Target, a BTB domain-containing protein from Rhizophagus irregularis (possibly a single domain of it): MYTGRVKDVLTDLEEWIDLLYGSSRFIIPFLIQKCEKSISKYVNNDNVEEITKIATDCGAEQLLRYCQKLESKNRDALYLLDI

Starting design, a 71-residue minibinder: SGGSSAALNARIAKLMKKVFAALPDELAKAYGGDLSPDELKAVLKANVKKSKEPAKMKKLVEDAIDEAIPS

The two are predicted to dock like this:
Amino acid sequence: MYTGRVKDVLTDLEEWIDLLYGSSRFIIPFLIQKCEKSISKYVNNDNVEEITKIATDCGAEQLLRYCQKLESKNRDALYLLDI
Amino acid sequence: SGGSSAALNARIAKLMKKVFAALPDELAKAYGGDLSPDELKAVLKANVKKSKEPAKMKKLVEDAIDEAIPS
């Protein structure tokens, strides 16, 4: 079966991050957006600080906002547990 | 690490070539639809030319575009 989607071409987070750096350096907005969507699926509490730094370096605003929302939710959850 | 800038740049160009080759129709739609291969290459190269990246790296990416999207 034919598949021509970017998610079928790249297989791991490291490749998506490398593509994000390339897409941002060469100003290819469509690829930036694809990378942001795909990287957001890998974001978790263990890597969110690192991915925030990457999103900042690349100017990946949608990914940055996603990471910030996750960090905010984690703070709110920690406050509830401390009651 | 920062020990292999040339190797990192080559890896990035190879990934971009792989993506450009796999998705010419999706890329053409992102830039306004119904672009011929020559028109798509021109748009991508115009974006590369606007970049502040070194000429060597721009050349690598322009070559990747030409190899991935034949006329």
């Amino acid at each position: 079966m034919y598949t021509g989607r970017v998610k079928d071409v790249l297989t791991d987070l490291e490749e998506w991050i490398d593509l994000l750096y390339g897409s941002s350096r060469f100003i290819i907005p469509f690829l930036i957006q694809k990378c942001e969507k795909s990287i957001s699926k890998y974001v978790n509490n263990d890597n969110v600080e690192e991915i925030t730094k990457i999103a900042t370096d690349c100017g990946a605003e949608q990914l940055l906002r996603y990471c910030q929302k996750l960090e905010s939710k984690n703070r709110d959850a920690l406050y509830l547990l401390d009651i | 690490s920062g020990g292999s800038s040339a190797a990192l740049n080559a890896r990035i160009a190879k990934l971009m070539k792989k993506v450009f080759a796999a998705l010419p129709d999706e890329l053409a739609k992102a830039y306004g639809g119904d672009l011929s291969p020559d028109e798509l290459k021109a748009v991508l190269k115009a974006n590369v030319k606007k970049s502040k990246e070194p000429a060597k790296m721009k050349k690598l990416v322009e070559d990747a575009i030409d190899e991935a999207i034949p006329s």

The site combined nonpolar target residues (V6, V9, L19, F26, I28, F30, L31) with charged ones (E15, D18, R25, K34). Binder helix 1 ran across most of it, while V48 of helix 2 and M57 and V61 of helix 3 gathered around target F26. Every structure and every effect on binding described here was computed by a predictive model, and none was measured. Each candidate was compared with the reference, the best design up to that point.

A22V, in helix 1, was predicted to be helpful. Alanine had touched only target V9, whereas valine also reached R5 and V6, probably because its branched side chain filled more of the space beside them. Nearby, binder L23 moved from target G4, R5 and V6 to F30. This candidate became the reference.

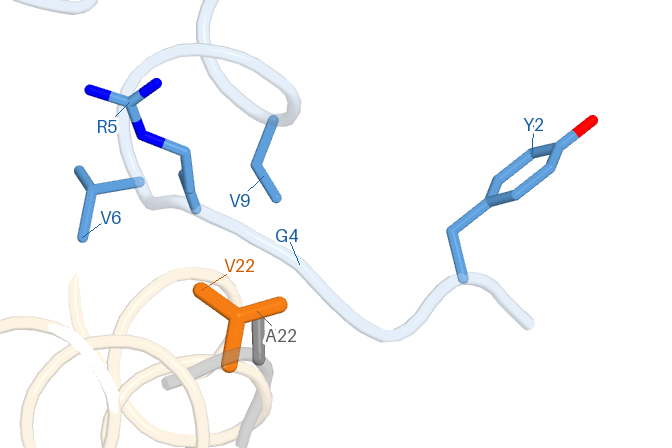
A22V beside target R5, V6 and V9, with the old side chain gray, the new one orange and target residues blue. Throughout, dashed lines are the polar contacts of just the one model drawn; the text goes by what most predictions agree on, which may be fewer bonds.

R11H/E26W/Y31V was computed to be unfavorable and was dropped. H11 made a hydrogen bond to target D18 where arginine had made a salt bridge. W26 rested against target K34 but lost glutamate's salt bridge to it and hydrogen bond to the V6 backbone. Binder loop residue 31 gave up a marginal contact with target F30. Lost charge pairing was a plausible cause, though no replacement was isolated.

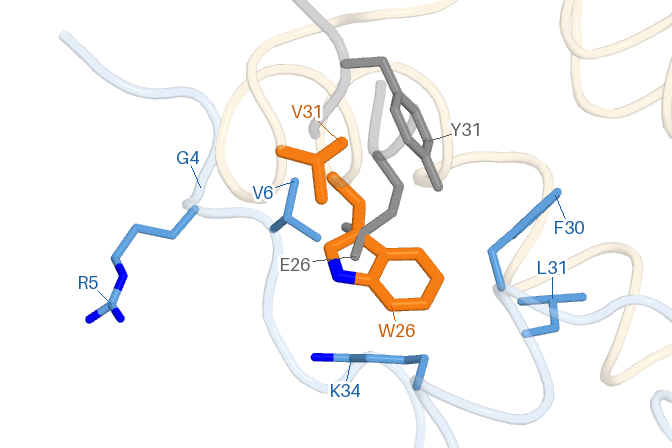
E26W and Y31V with target R5, V6, F30 and K34.

V48L, in helix 2, was predicted to be harmless but brought no gain. Leucine lay against target F26 as valine had, suggesting that the extra carbon fitted without adding anything useful. The reference kept V48.

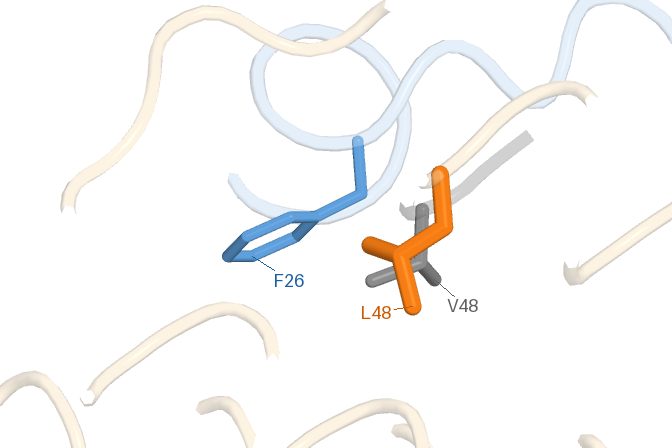
V48L next to target F26.

E26D/D34S/K50S was computed to be favorable and became the reference. The shorter D26 retained the salt bridge to target K34 and the hydrogen bond to the V6 backbone, adding a salt bridge to R5 and a backbone-to-backbone hydrogen bond with G4. Neither serine, in the loop or in helix 2, made a lasting target contact. That pointed to D26, although the three replacements were not separated.

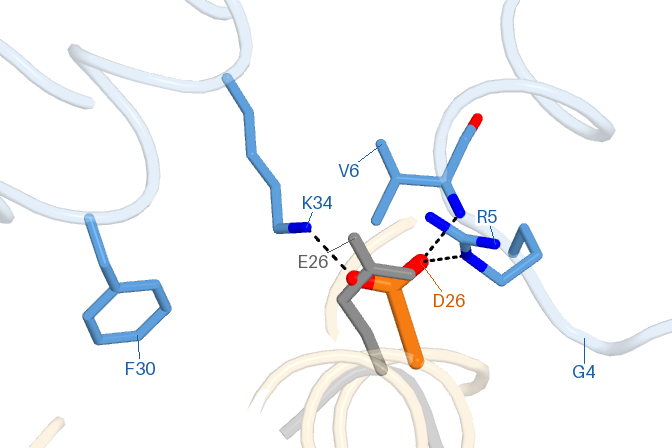
E26D among target G4, R5, V6 and K34.

K18V/V22W, both in helix 1, was predicted to be harmful. V18 touched target L10, but lysine's salt bridge to E15 and hydrogen bond to the V9 backbone disappeared. W22 kept target V9 while losing G4 and V6. The missing charge, the bulky ring or both could have been responsible, and neither replacement was kept.

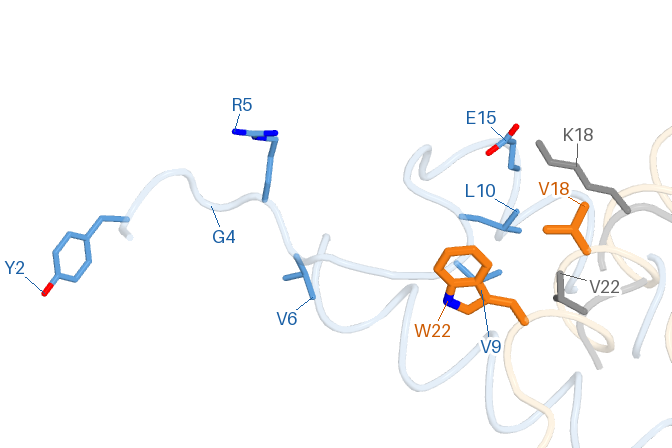
K18V and V22W with target V6, V9, L10 and E15.

D26S was computed to be strongly unfavorable, and the binder could no longer be placed reliably on the target. Aspartate had paired with target R5 and K34. A neutral serine cannot form those salt bridges, which suggested that the negative charge mattered here.

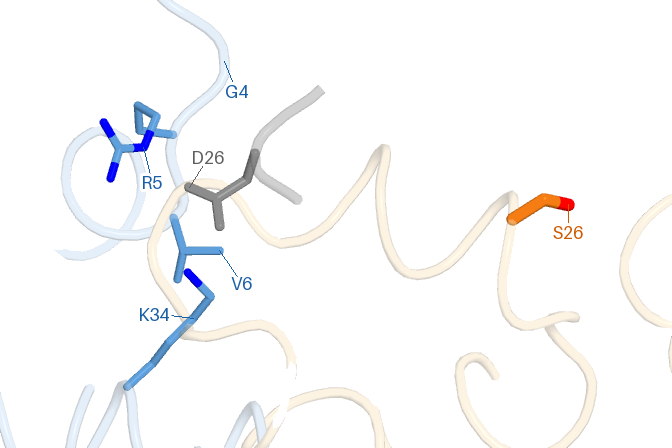
D26S laid onto the earlier design's pose, near target G4, R5, V6 and K34.

V22L/D26V/V48W was predicted to be very harmful and gave no dependable complex. It removed the same aspartate while enlarging the side chains that had faced target V6, V9 and F26. Given the D26S result, losing the acid might have sufficed, so the effects of L22 and W48 remained unresolved.

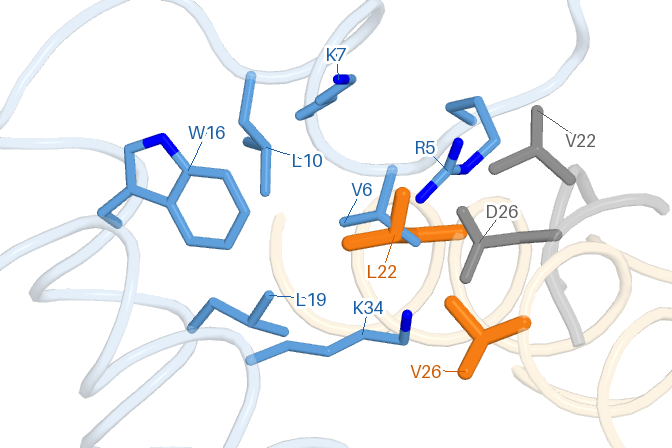
V22L and D26V superimposed on the earlier design's pose, with target R5, V6, L10 and K34.

L15F/F20Y/E53S was computed to be highly unfavorable, leaving the binding geometry uncertain. In the reference, binder L15 nestled among target L10, E15, D18 and L19, binder F20 grazed L31, and loop residue E53 paired with target R25. Crowding by the larger side chains or loss of that salt bridge could have contributed.

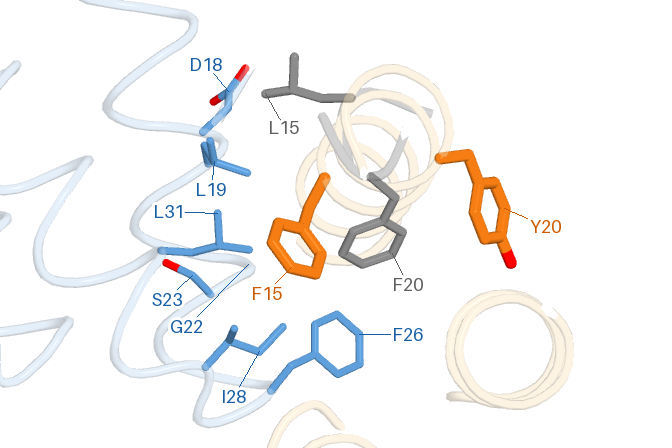
L15F and F20Y with target D18, L19, F26, I28 and L31.

V61Y, in helix 3, was predicted to be severely harmful, and no trustworthy arrangement of the two chains emerged. Valine had sat against target F26. A large ring with a polar tip probably did not fit there, or disturbed the packing of the binder's own helices.

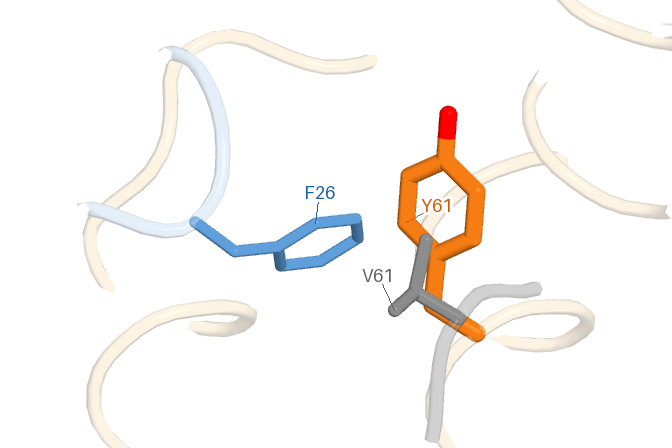
V61Y beside target F26.

L27K/K29E/N47S was computed to be neutral, so the reference stood. In helix 1, K27 lost leucine's contact with target F30. E29 exchanged lysine's contacts with target T3 and R5 for a salt bridge to K34, while binder D26 lost its own bridge to K34. In helix 2, S47 gained a hydrogen bond to the backbone of target I27. Gains and losses may have cancelled.

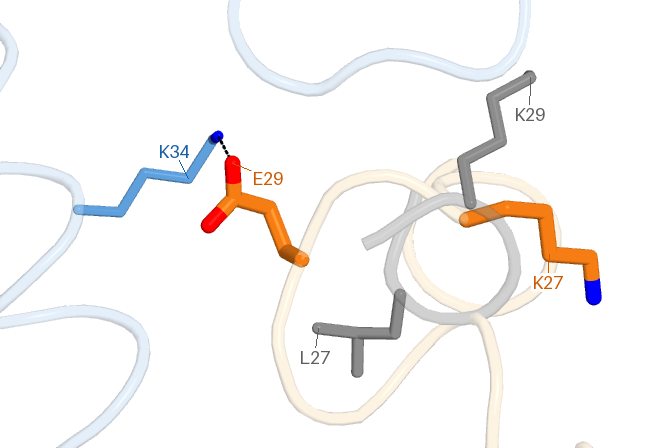
L27K and K29E near target K34, with the old binder laid onto the new pose.

V19L, in helix 1, was predicted to be strongly harmful. Valine had contacted target V6, L10 and L19, and leucine left V6 while additionally reaching V9, W16 and L31. Elsewhere, binder L15, L23 and D26 lost their packing against target D18, L31 and R5, respectively. The longer side chain seemed to gain its contacts by shifting the rest of the helix.

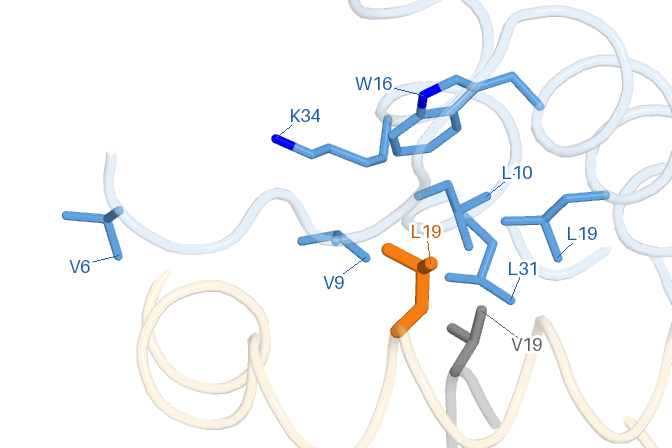
V19L among target V6, V9, L10, W16, L19 and L31.

R11F/K18L/D25N was computed to be very unfavorable, with no reliable placement of the binder. R11 and K18 had linked helix 1 to target D18 and E15 through salt bridges, whereas D25 had only brushed target G4. Setting nonpolar side chains opposite those acids was the likeliest cause, though the individual effects were unknown.

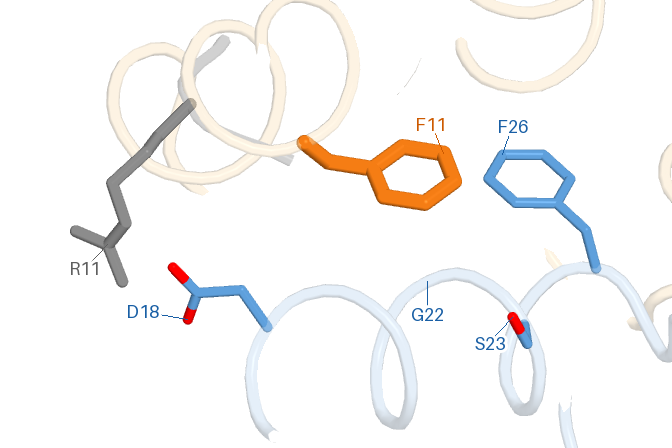
R11F overlaid on the earlier design's pose, with target D18, G22, S23 and F26.

L23F, in helix 1, was predicted to be harmful. Leucine had touched both target F30 and L31, but phenylalanine kept only F30. Binder L15, K18 and V19 also lost packing against target D18, V9 and V6, respectively, as though the rigid ring had changed how the helix sat.

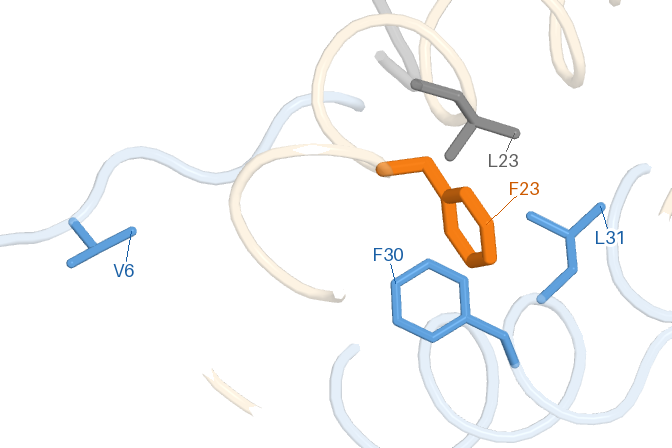
L23F with target V6, F30 and L31.

V61R was computed to be strongly unfavorable, and the complex could not be modelled with confidence. A long, charged side chain had replaced the valine against target F26. Together with V61Y, this suggested that the position suited a compact, nonpolar residue.

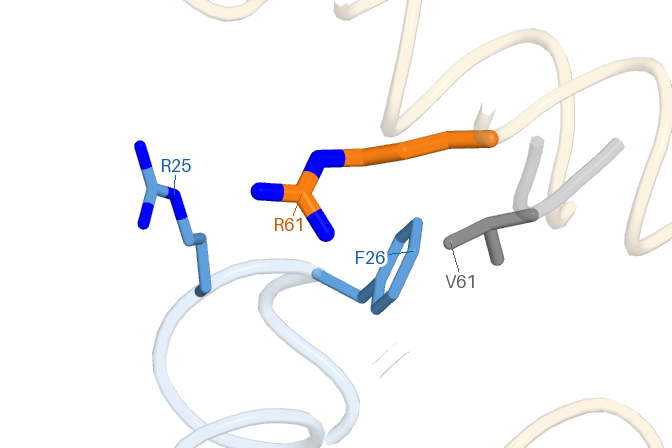
V61R near target R25 and F26.

N47D, in helix 2, was predicted to be harmful. Like asparagine, aspartate only skimmed target F26, I27 and I28, now with P29 as well, so local contacts did not explain the result. Farther away, binder L15, K18 and V19 lost the same packing as with L23F.

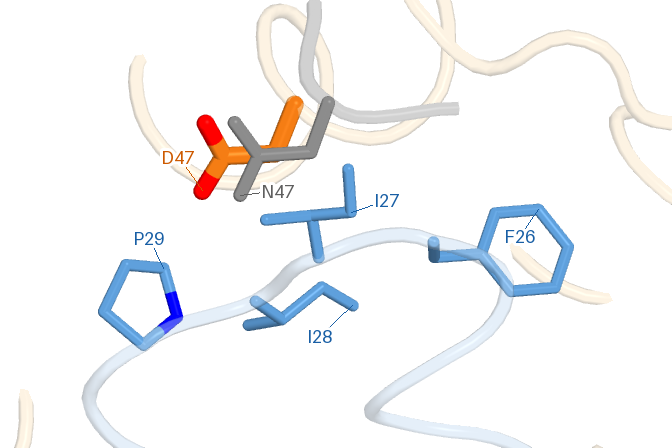
N47D alongside target F26, I27, I28 and P29.

A21K/N47S was computed to be favorable and became the reference. S47 again formed a hydrogen bond to the backbone of target I27, where asparagine had made only glancing contact. Position 21 in helix 1 had no stable target contact before or after, and binder K29 lost its hydrogen bond to target T3. Serine's short reach plausibly suited this target loop, but a contribution from K21 could not be excluded.

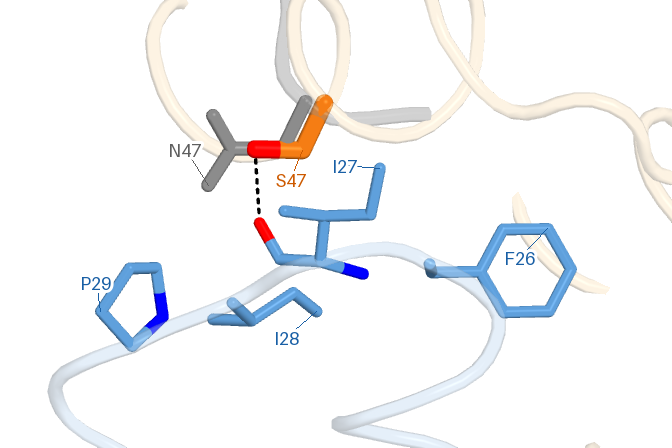
N47S alongside target F26, I27, I28 and P29.

K29E/V48L was predicted to be very harmful and was discarded. E29 formed a salt bridge with target R5, which lysine had scarcely reached, and L48 stayed against target F26. The contacts did not account for the drop, and each replacement had earlier appeared in a neutral candidate. Their effects apparently depended on the surrounding sequence.

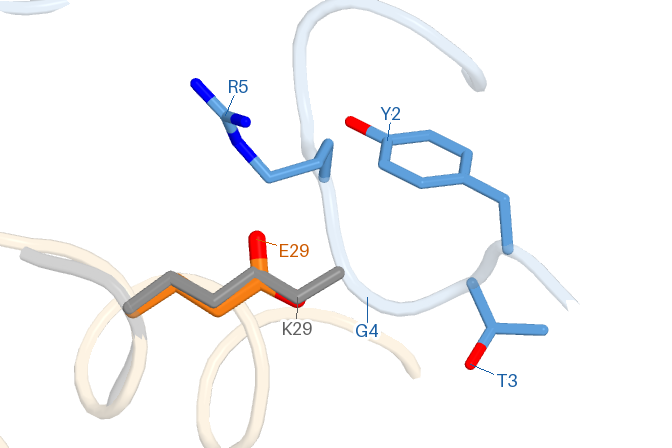
K29E with target T3, G4 and R5.

The best design overall carried A21K/A22V/E26D/D34S/N47S/K50S. Its interface was modelled with confidence and was computed to be far more favorable than that of the starting design.

Final design: SGGSSAALNARIAKLMKKVFKVLPDDLAKAYGGSLSPDELKAVLKASVKSSKEPAKMKKLVEDAIDEAIPS

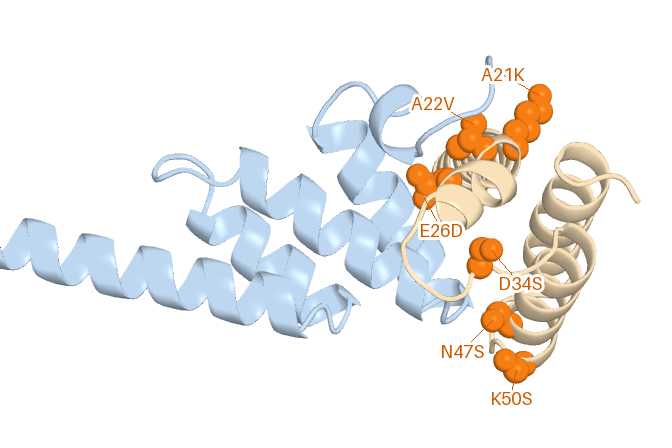
The whole final complex, with the target pale blue, the binder pale orange and side chains that differ from the start as orange spheres.

Against this target, the predictions favored a helix 1 with closely fitting aliphatic side chains: L15 against target L10 and L19, V19 and V22 around target V6, and L23 against target F30 and L31. Complementary charges flanked them, with binder R11 and K18 facing target D18 and E15 and, most clearly, binder D26 pairing with target R5 and K34. Around target F26, the favored design kept nonpolar M16, V48, M57 and a compact V61, supported by S47 at the target I27 backbone and E53 at target R25.

The predictions argued against extra bulk at binder positions 19, 23 and 61, removing the acid at 26, and placing aspartate at 47. Less directly, because the evidence came from combined replacements, they also disfavored large residues at 15 and 22, loss of the charges at 11, 18 and 53, and E29 together with L48.